# Mutating a minibinder against a DUF3630 protein

The target is a DUF3630 domain-containing protein from Acidobacteriota.

Target sequence: MTISLSLDEHQNLVSRLTDDQTETTASAADAPEALAALSEALDALEQDGFGECFWSQASGEYRWVFRRLDGRVRLAVLWCASVAVGFQHVYWGEAELEPWVSALRAEIASVQIPLPH

Starting minibinder: SRYNFTEEERERLLDLLRRLRKLLRENDLYYVPQSVAVEIFDLQFEIYEINPDFEALSEEYVEEFIEEIEAQ

A model of the two together, with the target as the first chain:
Amino acid sequence: MTISLSLDEHQNLVSRLTDDQTETTASAADAPEALAALSEALDALEQDGFGECFWSQASGEYRWVFRRLDGRVRLAVLWCASVAVGFQHVYWGEAELEPWVSALRAEIASVQIPLPH
Amino acid sequence: SRYNFTEEERERLLDLLRRLRKLLRENDLYYVPQSVAVEIFDLQFEIYEINPDFEALSEEYVEEFIEEIEAQ
């Protein structure tokens, strides 16, 4: 399970989650808010063994869920367009906690938000 | 679509799904206490490990899945 973060041409924060031959994306319209929310979820994961955050988009939201178990992190990413539909599975994954969280924190730190001129 | 669960897997899956169904009936998924959120996540992950085709967190979907499993 690998993860990368980048900004697209519309300044959306885009995550790419890759396993073997598959790539899954989730995105957020407000990149600074989304980066902060993700960092706070990782803090809660490391402190309490469970963290979650939401990434808002125009048509719905992604829910990130992190669970620590036996030195591993379990990750779910879910999509919700409406309460009536509920949350739909977008991604499930598991990795060694410390290397994976370290890699994600490095990705968070690497995202540069352009300054207005 | 058909499932190829062992009898042990089938019984475990039904137990997990019935517990999840109860939590979905009793809670608003947007406003759950953290202890409930942890329980829901752990149930979802165990269900996913038995059936990777598990794809939605709604009472209606979970109920249909239980009915399909009970019918085989």
């Amino acid at each position: 399970m690998t993860i990368s973060l980048s900004l697209d041409e519309h300044q959306n924060l885009v995550s790419r989650l890759t396993d073997d031959q598959t790539e899954t994306t989730a995105s957020a319209a407000d990149a600074p808010e989304a980066l902060a929310a993700l960092s706070e979820a990782l803090d809660a994961l490391e402190q309490d063994g469970f963290g979650e955050c939401f990434w808002s988009q125009a048509s719905g939201e992604y829910r990130w869920v992190f669970r620590r178990l036996d030195g591993r992190v379990r990750l779910a990413v879910l999509w919700c367009a409406s309460v009536a539909v509920g949350f739909q599975h977008v991604y499930w994954g598991e990795a060694e906690l410390e290397p994976w969280v370290s890699a994600l924190r490095a990705e968070i730190a690497s995202v540069q938000i352009p300054l207005p001129h | 679509s058909r499932y190829n669960f062992t009898e042990e897997e089938r019984e475990r899956l039904l137990d997990l799904l019935r517990r999840l169904r109860k939590l979905l009936r009793e809670n608003d998924l947007y406003y759950v206490p953290q202890s409930v959120a942890v329980e829901i996540f752990d149930l979802q992950f165990e269900i996913y490990e038995i059936n990777p085709d598990f794809e939605a967190l709604s009472e209606e979907y979970v109920e249909e899945f239980i009915e399909e499993i009970e019918a085989q």

All structures and outcomes here are computed predictions, and none has been tested by experiment.

Round 1. Changing F to L at position 41, in the binder's second helix, gives a design predicted to bind worse than the starting sequence. The phenylalanine lies across the target's strands, against F50, V65, R67, R74, L75 and A76, while leucine reaches only V65 and R67. The target's R74 also trades its salt bridge from binder E49 to binder D42. The smaller side chain probably leaves this broad patch underfilled, and the starting design remains the incumbent.

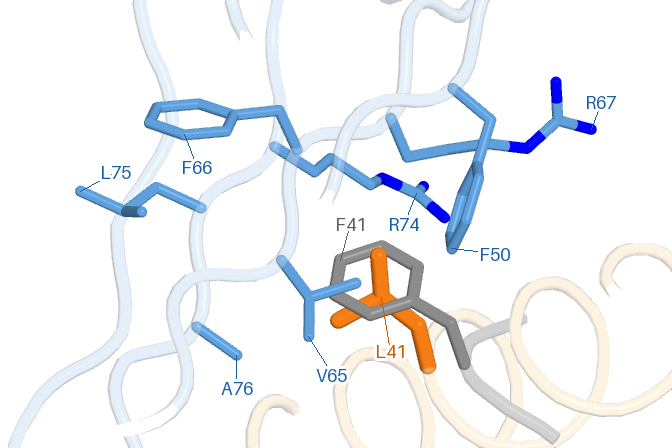
F to L at position 41, with the old side chain gray, the new one orange and target residues, including F50, V65, R67 and A76, blue. Dashes in these pictures mark polar contacts in a single prediction; some don't hold up in repeat predictions, and the text doesn't count them.

Round 2. With V to W at position 38, also in the second helix, the binder is predicted to bind much worse. Valine sits against the target's F50 and R67, whereas the tryptophan variant cannot be placed on the target with confidence. A bulky indole ring is probably more than this space can hold.

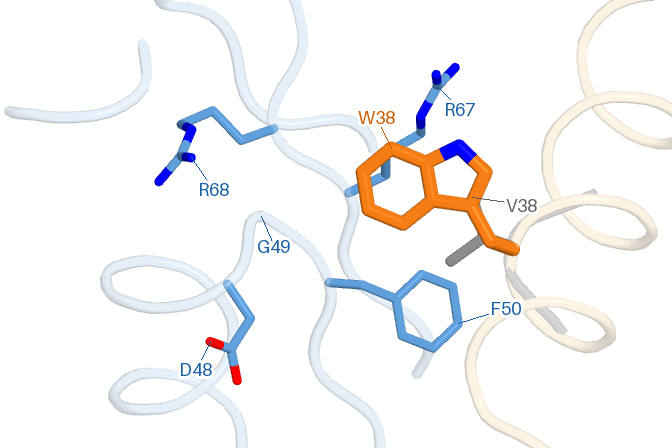
V to W at position 38, near target F50 and R67.

Round 3. The mutation F to V at position 45 is predicted to make binding much worse. From the second helix, phenylalanine touches the target's R74 and W92; with valine, no reliable complex emerges. An aromatic face suits both arginine and tryptophan as neighbours, and a short, branched side chain presumably cannot span them.

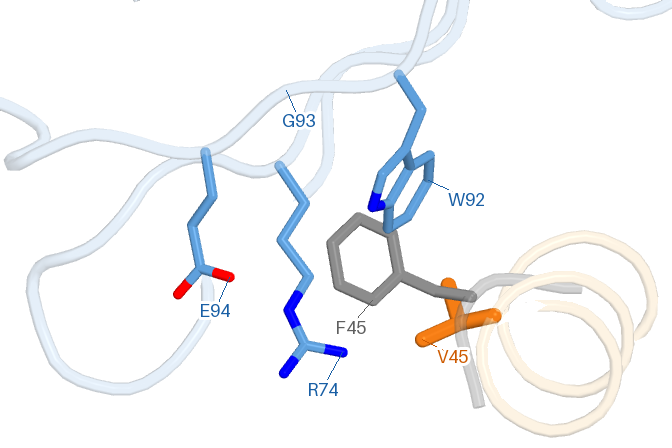
F to V at position 45, with target R74 and W92.

Round 4. D to R at position 42 yields a variant predicted to bind much worse. This aspartate in the second helix forms a salt bridge with the target's R67, and once it is replaced the binding arrangement becomes uncertain. The likely cause is that an attraction between opposite charges gives way to two arginines side by side.

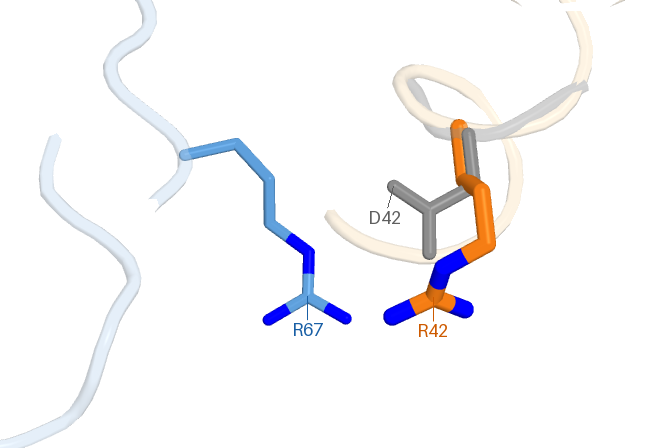
D to R at position 42 beside target R67, with the variant laid onto the earlier design's pose.

Round 5. A to K at position 56, in a binder loop, is predicted to bind better and becomes the incumbent. Alanine only grazes the target's F87, while the lysine residue makes a backbone hydrogen bond with target H89. Elsewhere, binder Y30 loses touch with target V83. The loop may now settle more closely along the target's strand, but no salt bridge appears to give the new charge an obvious role.

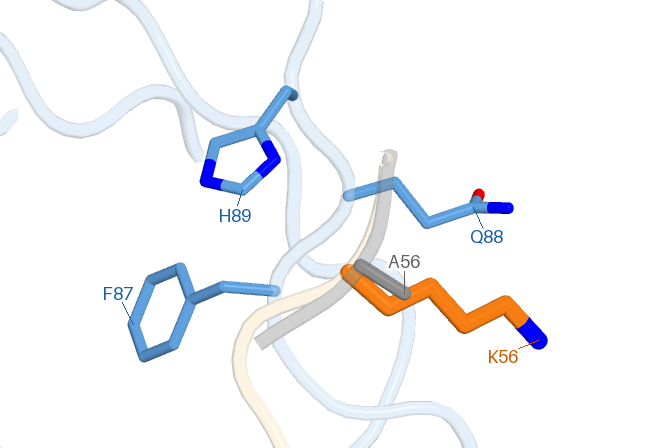
A to K at position 56, with target F87, Q88 and H89.

Round 6. After D to Q at position 42, the design is predicted to bind much worse than the incumbent. The aspartate's salt bridge to target R67 is no longer possible, and the complex cannot be modelled confidently. Glutamine is polar but neutral, so repulsion alone cannot account for both results at this position. The negative charge itself appears to matter.

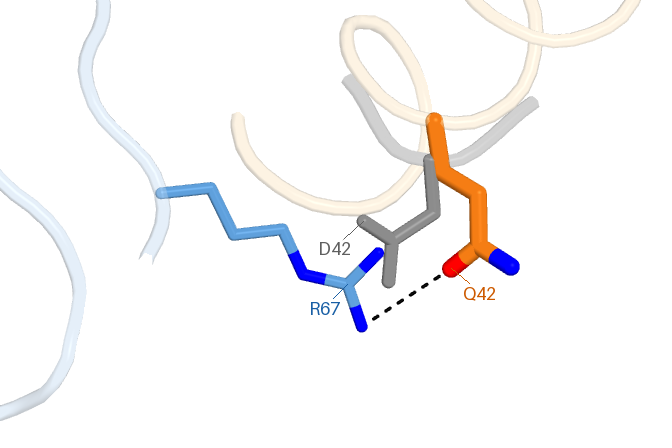
D to Q at position 42, next to target R67.

Round 7. Replacing Y with F at position 30, in a binder loop, produces a design predicted to bind worse. Tyrosine rests on the target's F54, E61 and F87 and hydrogen bonds to E61. Phenylalanine, which lacks the hydroxyl, touches V83 and F87 instead. Binder K56 also loses its bond to target H89, so the decline may reflect more than the missing hydroxyl.

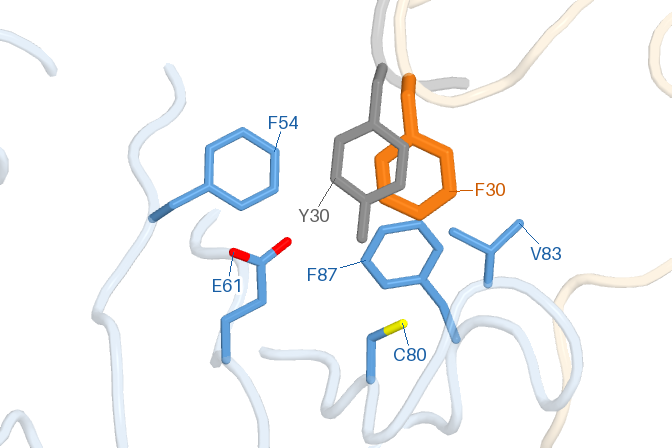
Y to F at position 30, among target F54, E61, V83 and F87.

Round 8. The variant with F to M at position 54 of the binder is predicted to bind worse. This loop phenylalanine leans on the target's H89 and forms a backbone hydrogen bond with it, whereas methionine hardly meets H89 at all. Methionine offers the same backbone atoms, which suggests that the rigid ring helps hold the loop where the bond can form.

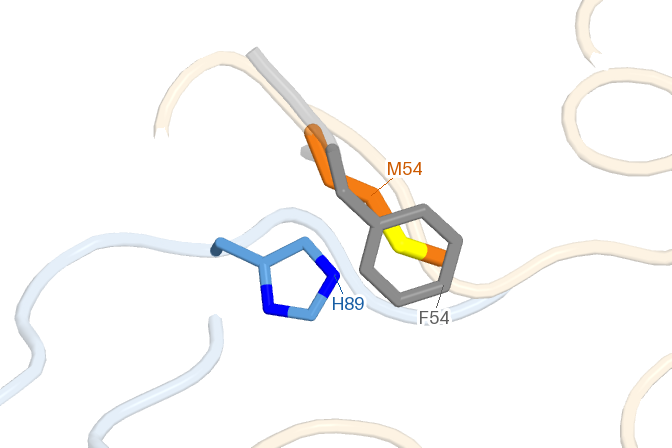
F to M at binder position 54, beside target H89.

Round 9. For Y to M at position 30, the prediction is much worse binding. Methionine keeps the tyrosine's contacts with target F54 and F87 but gives up both the packing and the hydrogen bond with E61. Phenylalanine also lacks that bond and fares less badly, so a flat ring seems to suit these aromatic neighbours better than a flexible chain does.

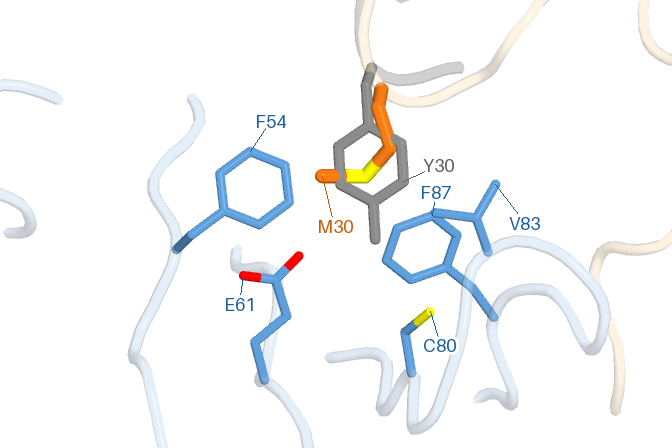
Y to M at position 30, with target F54, E61 and F87.

Round 10. L to I at position 57, in the same binder loop as K56, is predicted to bind worse. Both residues hydrogen bond backbone to backbone with the target's F87, but leucine touches target L78 and isoleucine touches H89 instead. Binder Y30 regains target V83, and binder V38 parts from target R67. The two side chains are the same size, so isoleucine's branch nearer the backbone is probably the poorer fit.

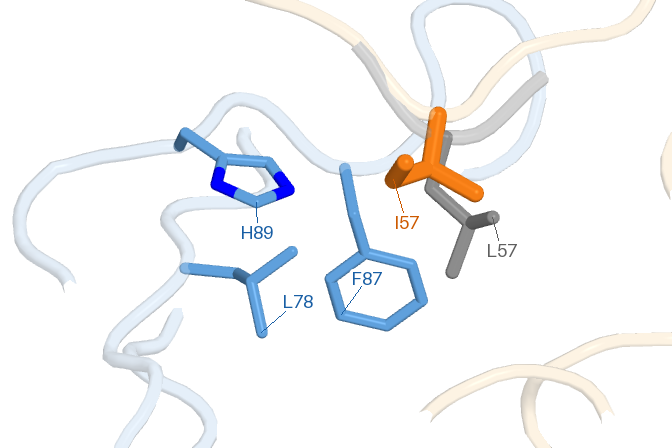
L to I at position 57, with target L78, F87 and H89.

Round 11. With F to W at position 45, the design is predicted to bind better, and it takes over as the incumbent. Tryptophan keeps the contacts with target R74 and W92 and extends to G93 and E94. Binder E49 also no longer lies near the like-charged target E94. Wider coverage and less repulsion plausibly outweigh two losses: binder F41 leaves target L75, and binder K56 loses its bond to target H89.

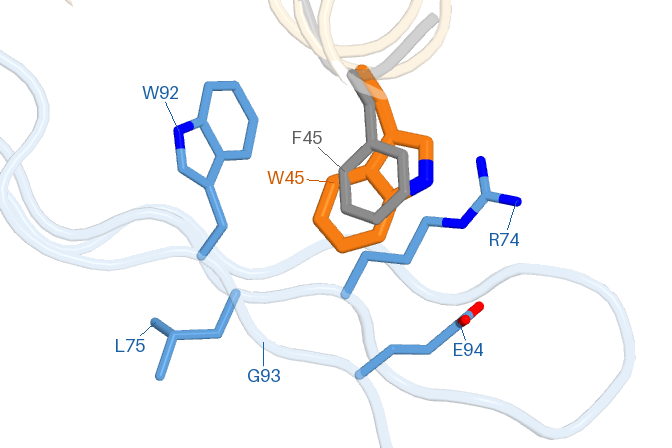
F to W at position 45, against target R74, W92, G93 and E94.

Round 12. Mutating A to R at position 37, in the second helix, gives a binder predicted to bind much worse. Arginine keeps alanine's contact with target F50 and adds a salt bridge to target E52, but its neighbours shift. Binder L29 loses its backbone hydrogen bond to target R63, binder Y30 trades target F54 for V83, and binder F41 trades target F50 for W92. The long side chain seems to unsettle the interface by more than one salt bridge can repay.

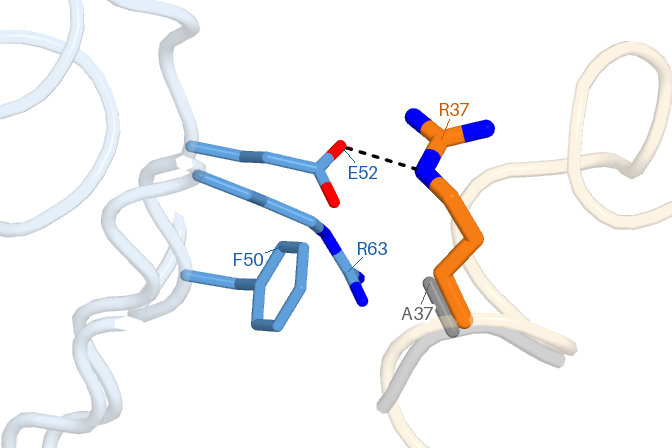
A to R at position 37, with target F50, E52 and R63.

Round 13. W to M at position 45 is predicted to bind much worse. Tryptophan covers the target's surface from R74 across W92, G93 and E94, while the methionine variant finds no dependable placement. Taken with the valine result, this suggests that hydrophobicity is not enough and the site needs a broad aromatic face.

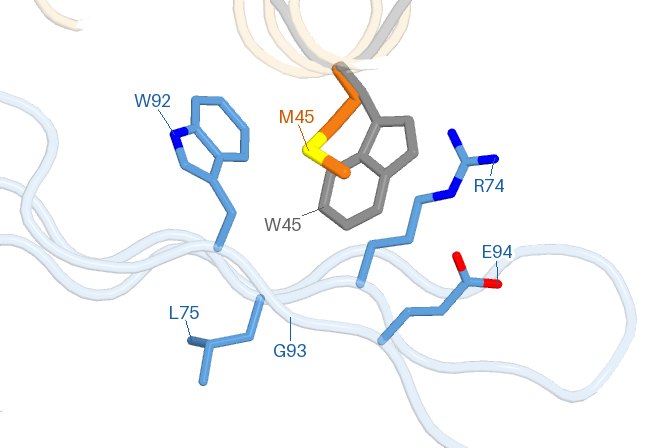
W to M at position 45, near target R74, W92, G93 and E94.

Round 14. A design carrying L to F at position 57 is predicted to bind worse. Phenylalanine turns to the target's H89 and W92, giving up leucine's contact with L78 and its backbone pairing with F87. Binder F41 picks up target W92 as well. Both replacements tried here lose L78, which points to leucine's shape as the better match for that spot.

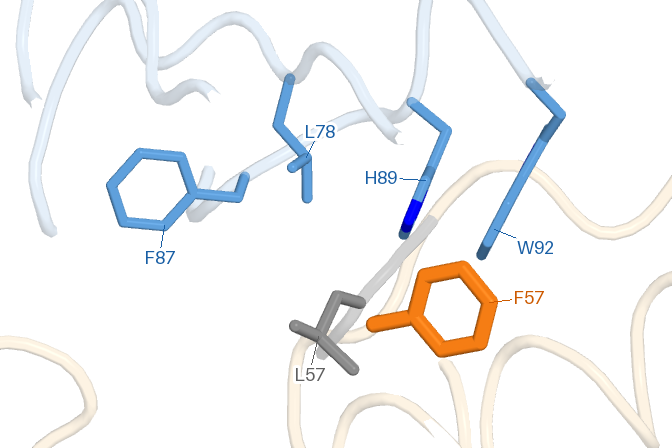
L to F at position 57, among target L78, F87, H89 and W92.

Round 15. F to G at position 41 leaves the design predicted to bind much worse. The ring that lies on target F50, V65, R67, R74 and A76 is gone, and there is no trustworthy model of the complex. Glycine fills none of that space and also tends to destabilize helices. The order of phenylalanine, then leucine, then glycine is consistent with a site that rewards coverage.

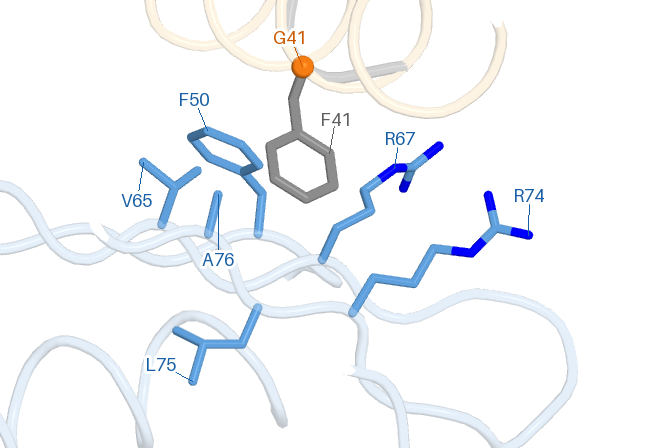
F to G at position 41 near target F50, V65, R67, R74 and A76, with the variant laid onto the earlier design's pose.

Round 16. Changing Q to T at position 44, in the second helix, makes a new incumbent that is predicted to bind better. Glutamine hydrogen bonds to target H89 and touches W92; threonine drops the bond and nestles against both rings. Binder F41 recovers target L75, and binder L57 gains target H89. The compact side chain may let the surfaces close together, which here seems worth more than the hydrogen bond.

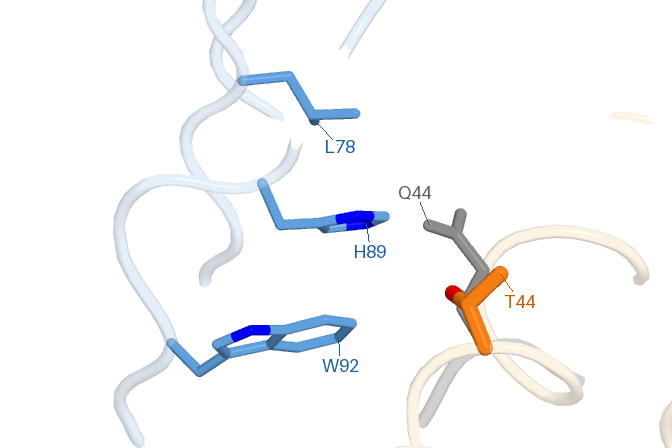
Q to T at position 44, with target L78, H89 and W92.

Round 17. V to I at position 38 is predicted to bind about as well as the incumbent, which stays in place. Isoleucine meets the same target residues as valine, F50 and R67. Binder L29 gains target F87 while binder F41 loses target L75. There is apparently room for one more carbon here, though not for tryptophan.

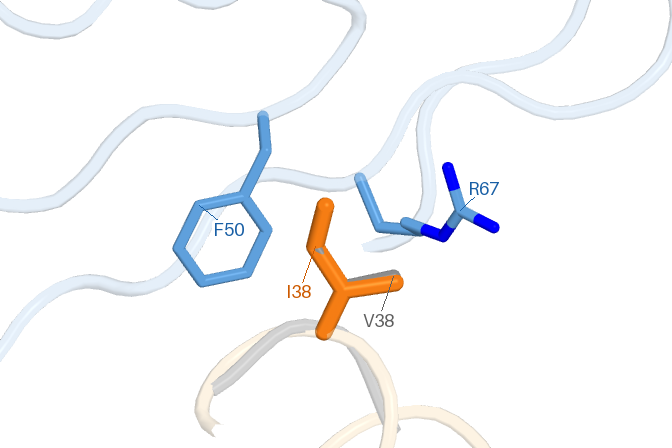
V to I at position 38, against target F50 and R67.

Round 18. Q to R at position 34, in the second helix, leaves predicted binding essentially unchanged and is not carried forward. Either side chain rests on the target's F50, and binder L29 gains a contact with target F87. The added charge forms no salt bridge, so the contact probably depends on the carbon chain that both residues offer.

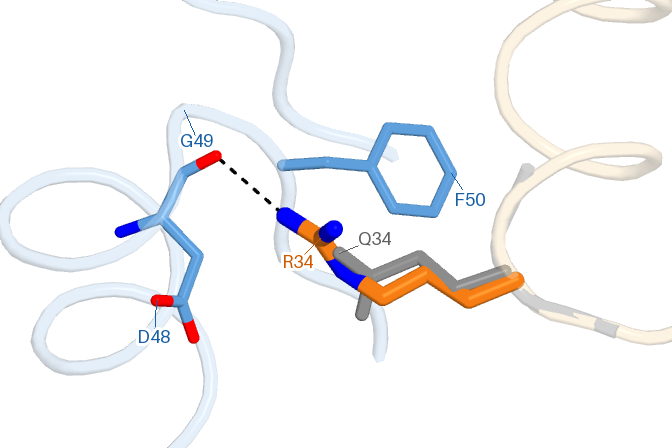
Q to R at position 34, with target D48, G49 and F50.

Round 19. Y to F at position 30, now made in a design with W45 and T44, is predicted to bind about the same, and the incumbent keeps its tyrosine. Phenylalanine leaves target F54 and E61, losing the hydrogen bond, and lies against C80, V83 and F87. Binder L29 also gains target F87. This packing may compensate for the hydroxyl, and the contrast with round 7 shows that a mutation's predicted effect can depend on the rest of the design.

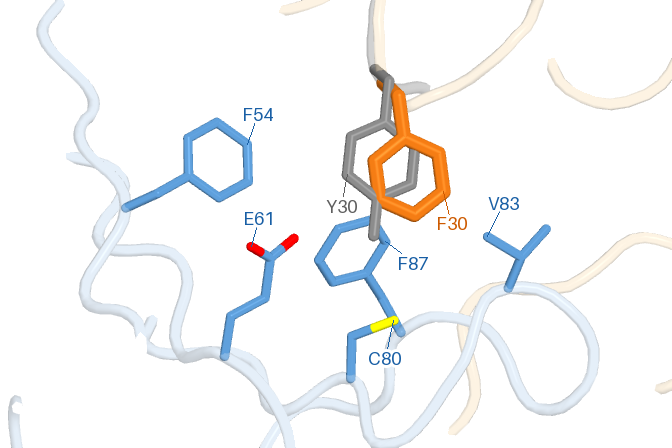
Y to F at position 30, with target F54, E61, C80, V83 and F87.

The best design is the incumbent from round 16, carrying A to K at position 56, F to W at position 45 and Q to T at position 44. It is predicted to bind much better than the starting design, with a confidently modelled interface.

Final sequence: SRYNFTEEERERLLDLLRRLRKLLRENDLYYVPQSVAVEIFDLTWEIYEINPDFEKLSEEYVEEFIEEIEAQ

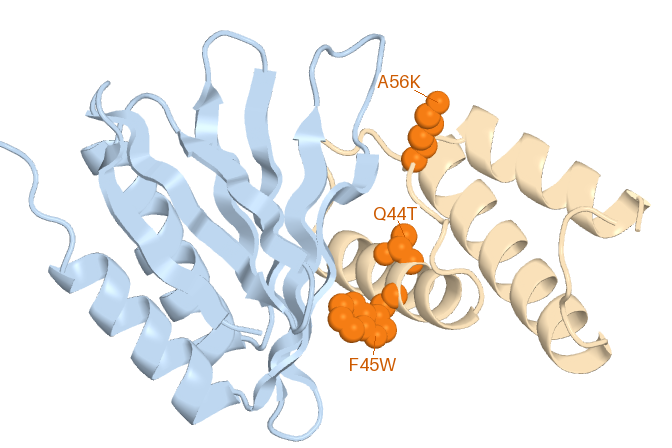
The final complex, with the target pale blue, the binder pale orange and the side chains that differ from the start as orange spheres.

The predictions favor a binder whose helix lays aromatic rings on the target's strands: phenylalanine at position 41, over target V65, R67 and R74 to A76, and tryptophan at position 45, over target R74 and W92 to E94. Position 42 calls for an acid, aspartate in these designs, to pair with target R67. Compact residues do well around these anchors, with threonine at 44 against target H89 and W92, and alanine at 37 and valine or isoleucine at 38 against target F50. Position 34 accepts glutamine or arginine.

In the binder's loops, the predictions favor an aromatic ring at position 30 beside target F87, with tyrosine the safer choice. They also favor phenylalanine at 54, lysine over alanine at 56, and leucine at 57, which touches target L78 while its backbone pairs with target F87. The changes to avoid are smaller or nonaromatic residues at binder positions 30, 41, 45 and 54, loss of the negative charge at 42, bulky side chains at 37 and 38, and reshaping the leucine at 57.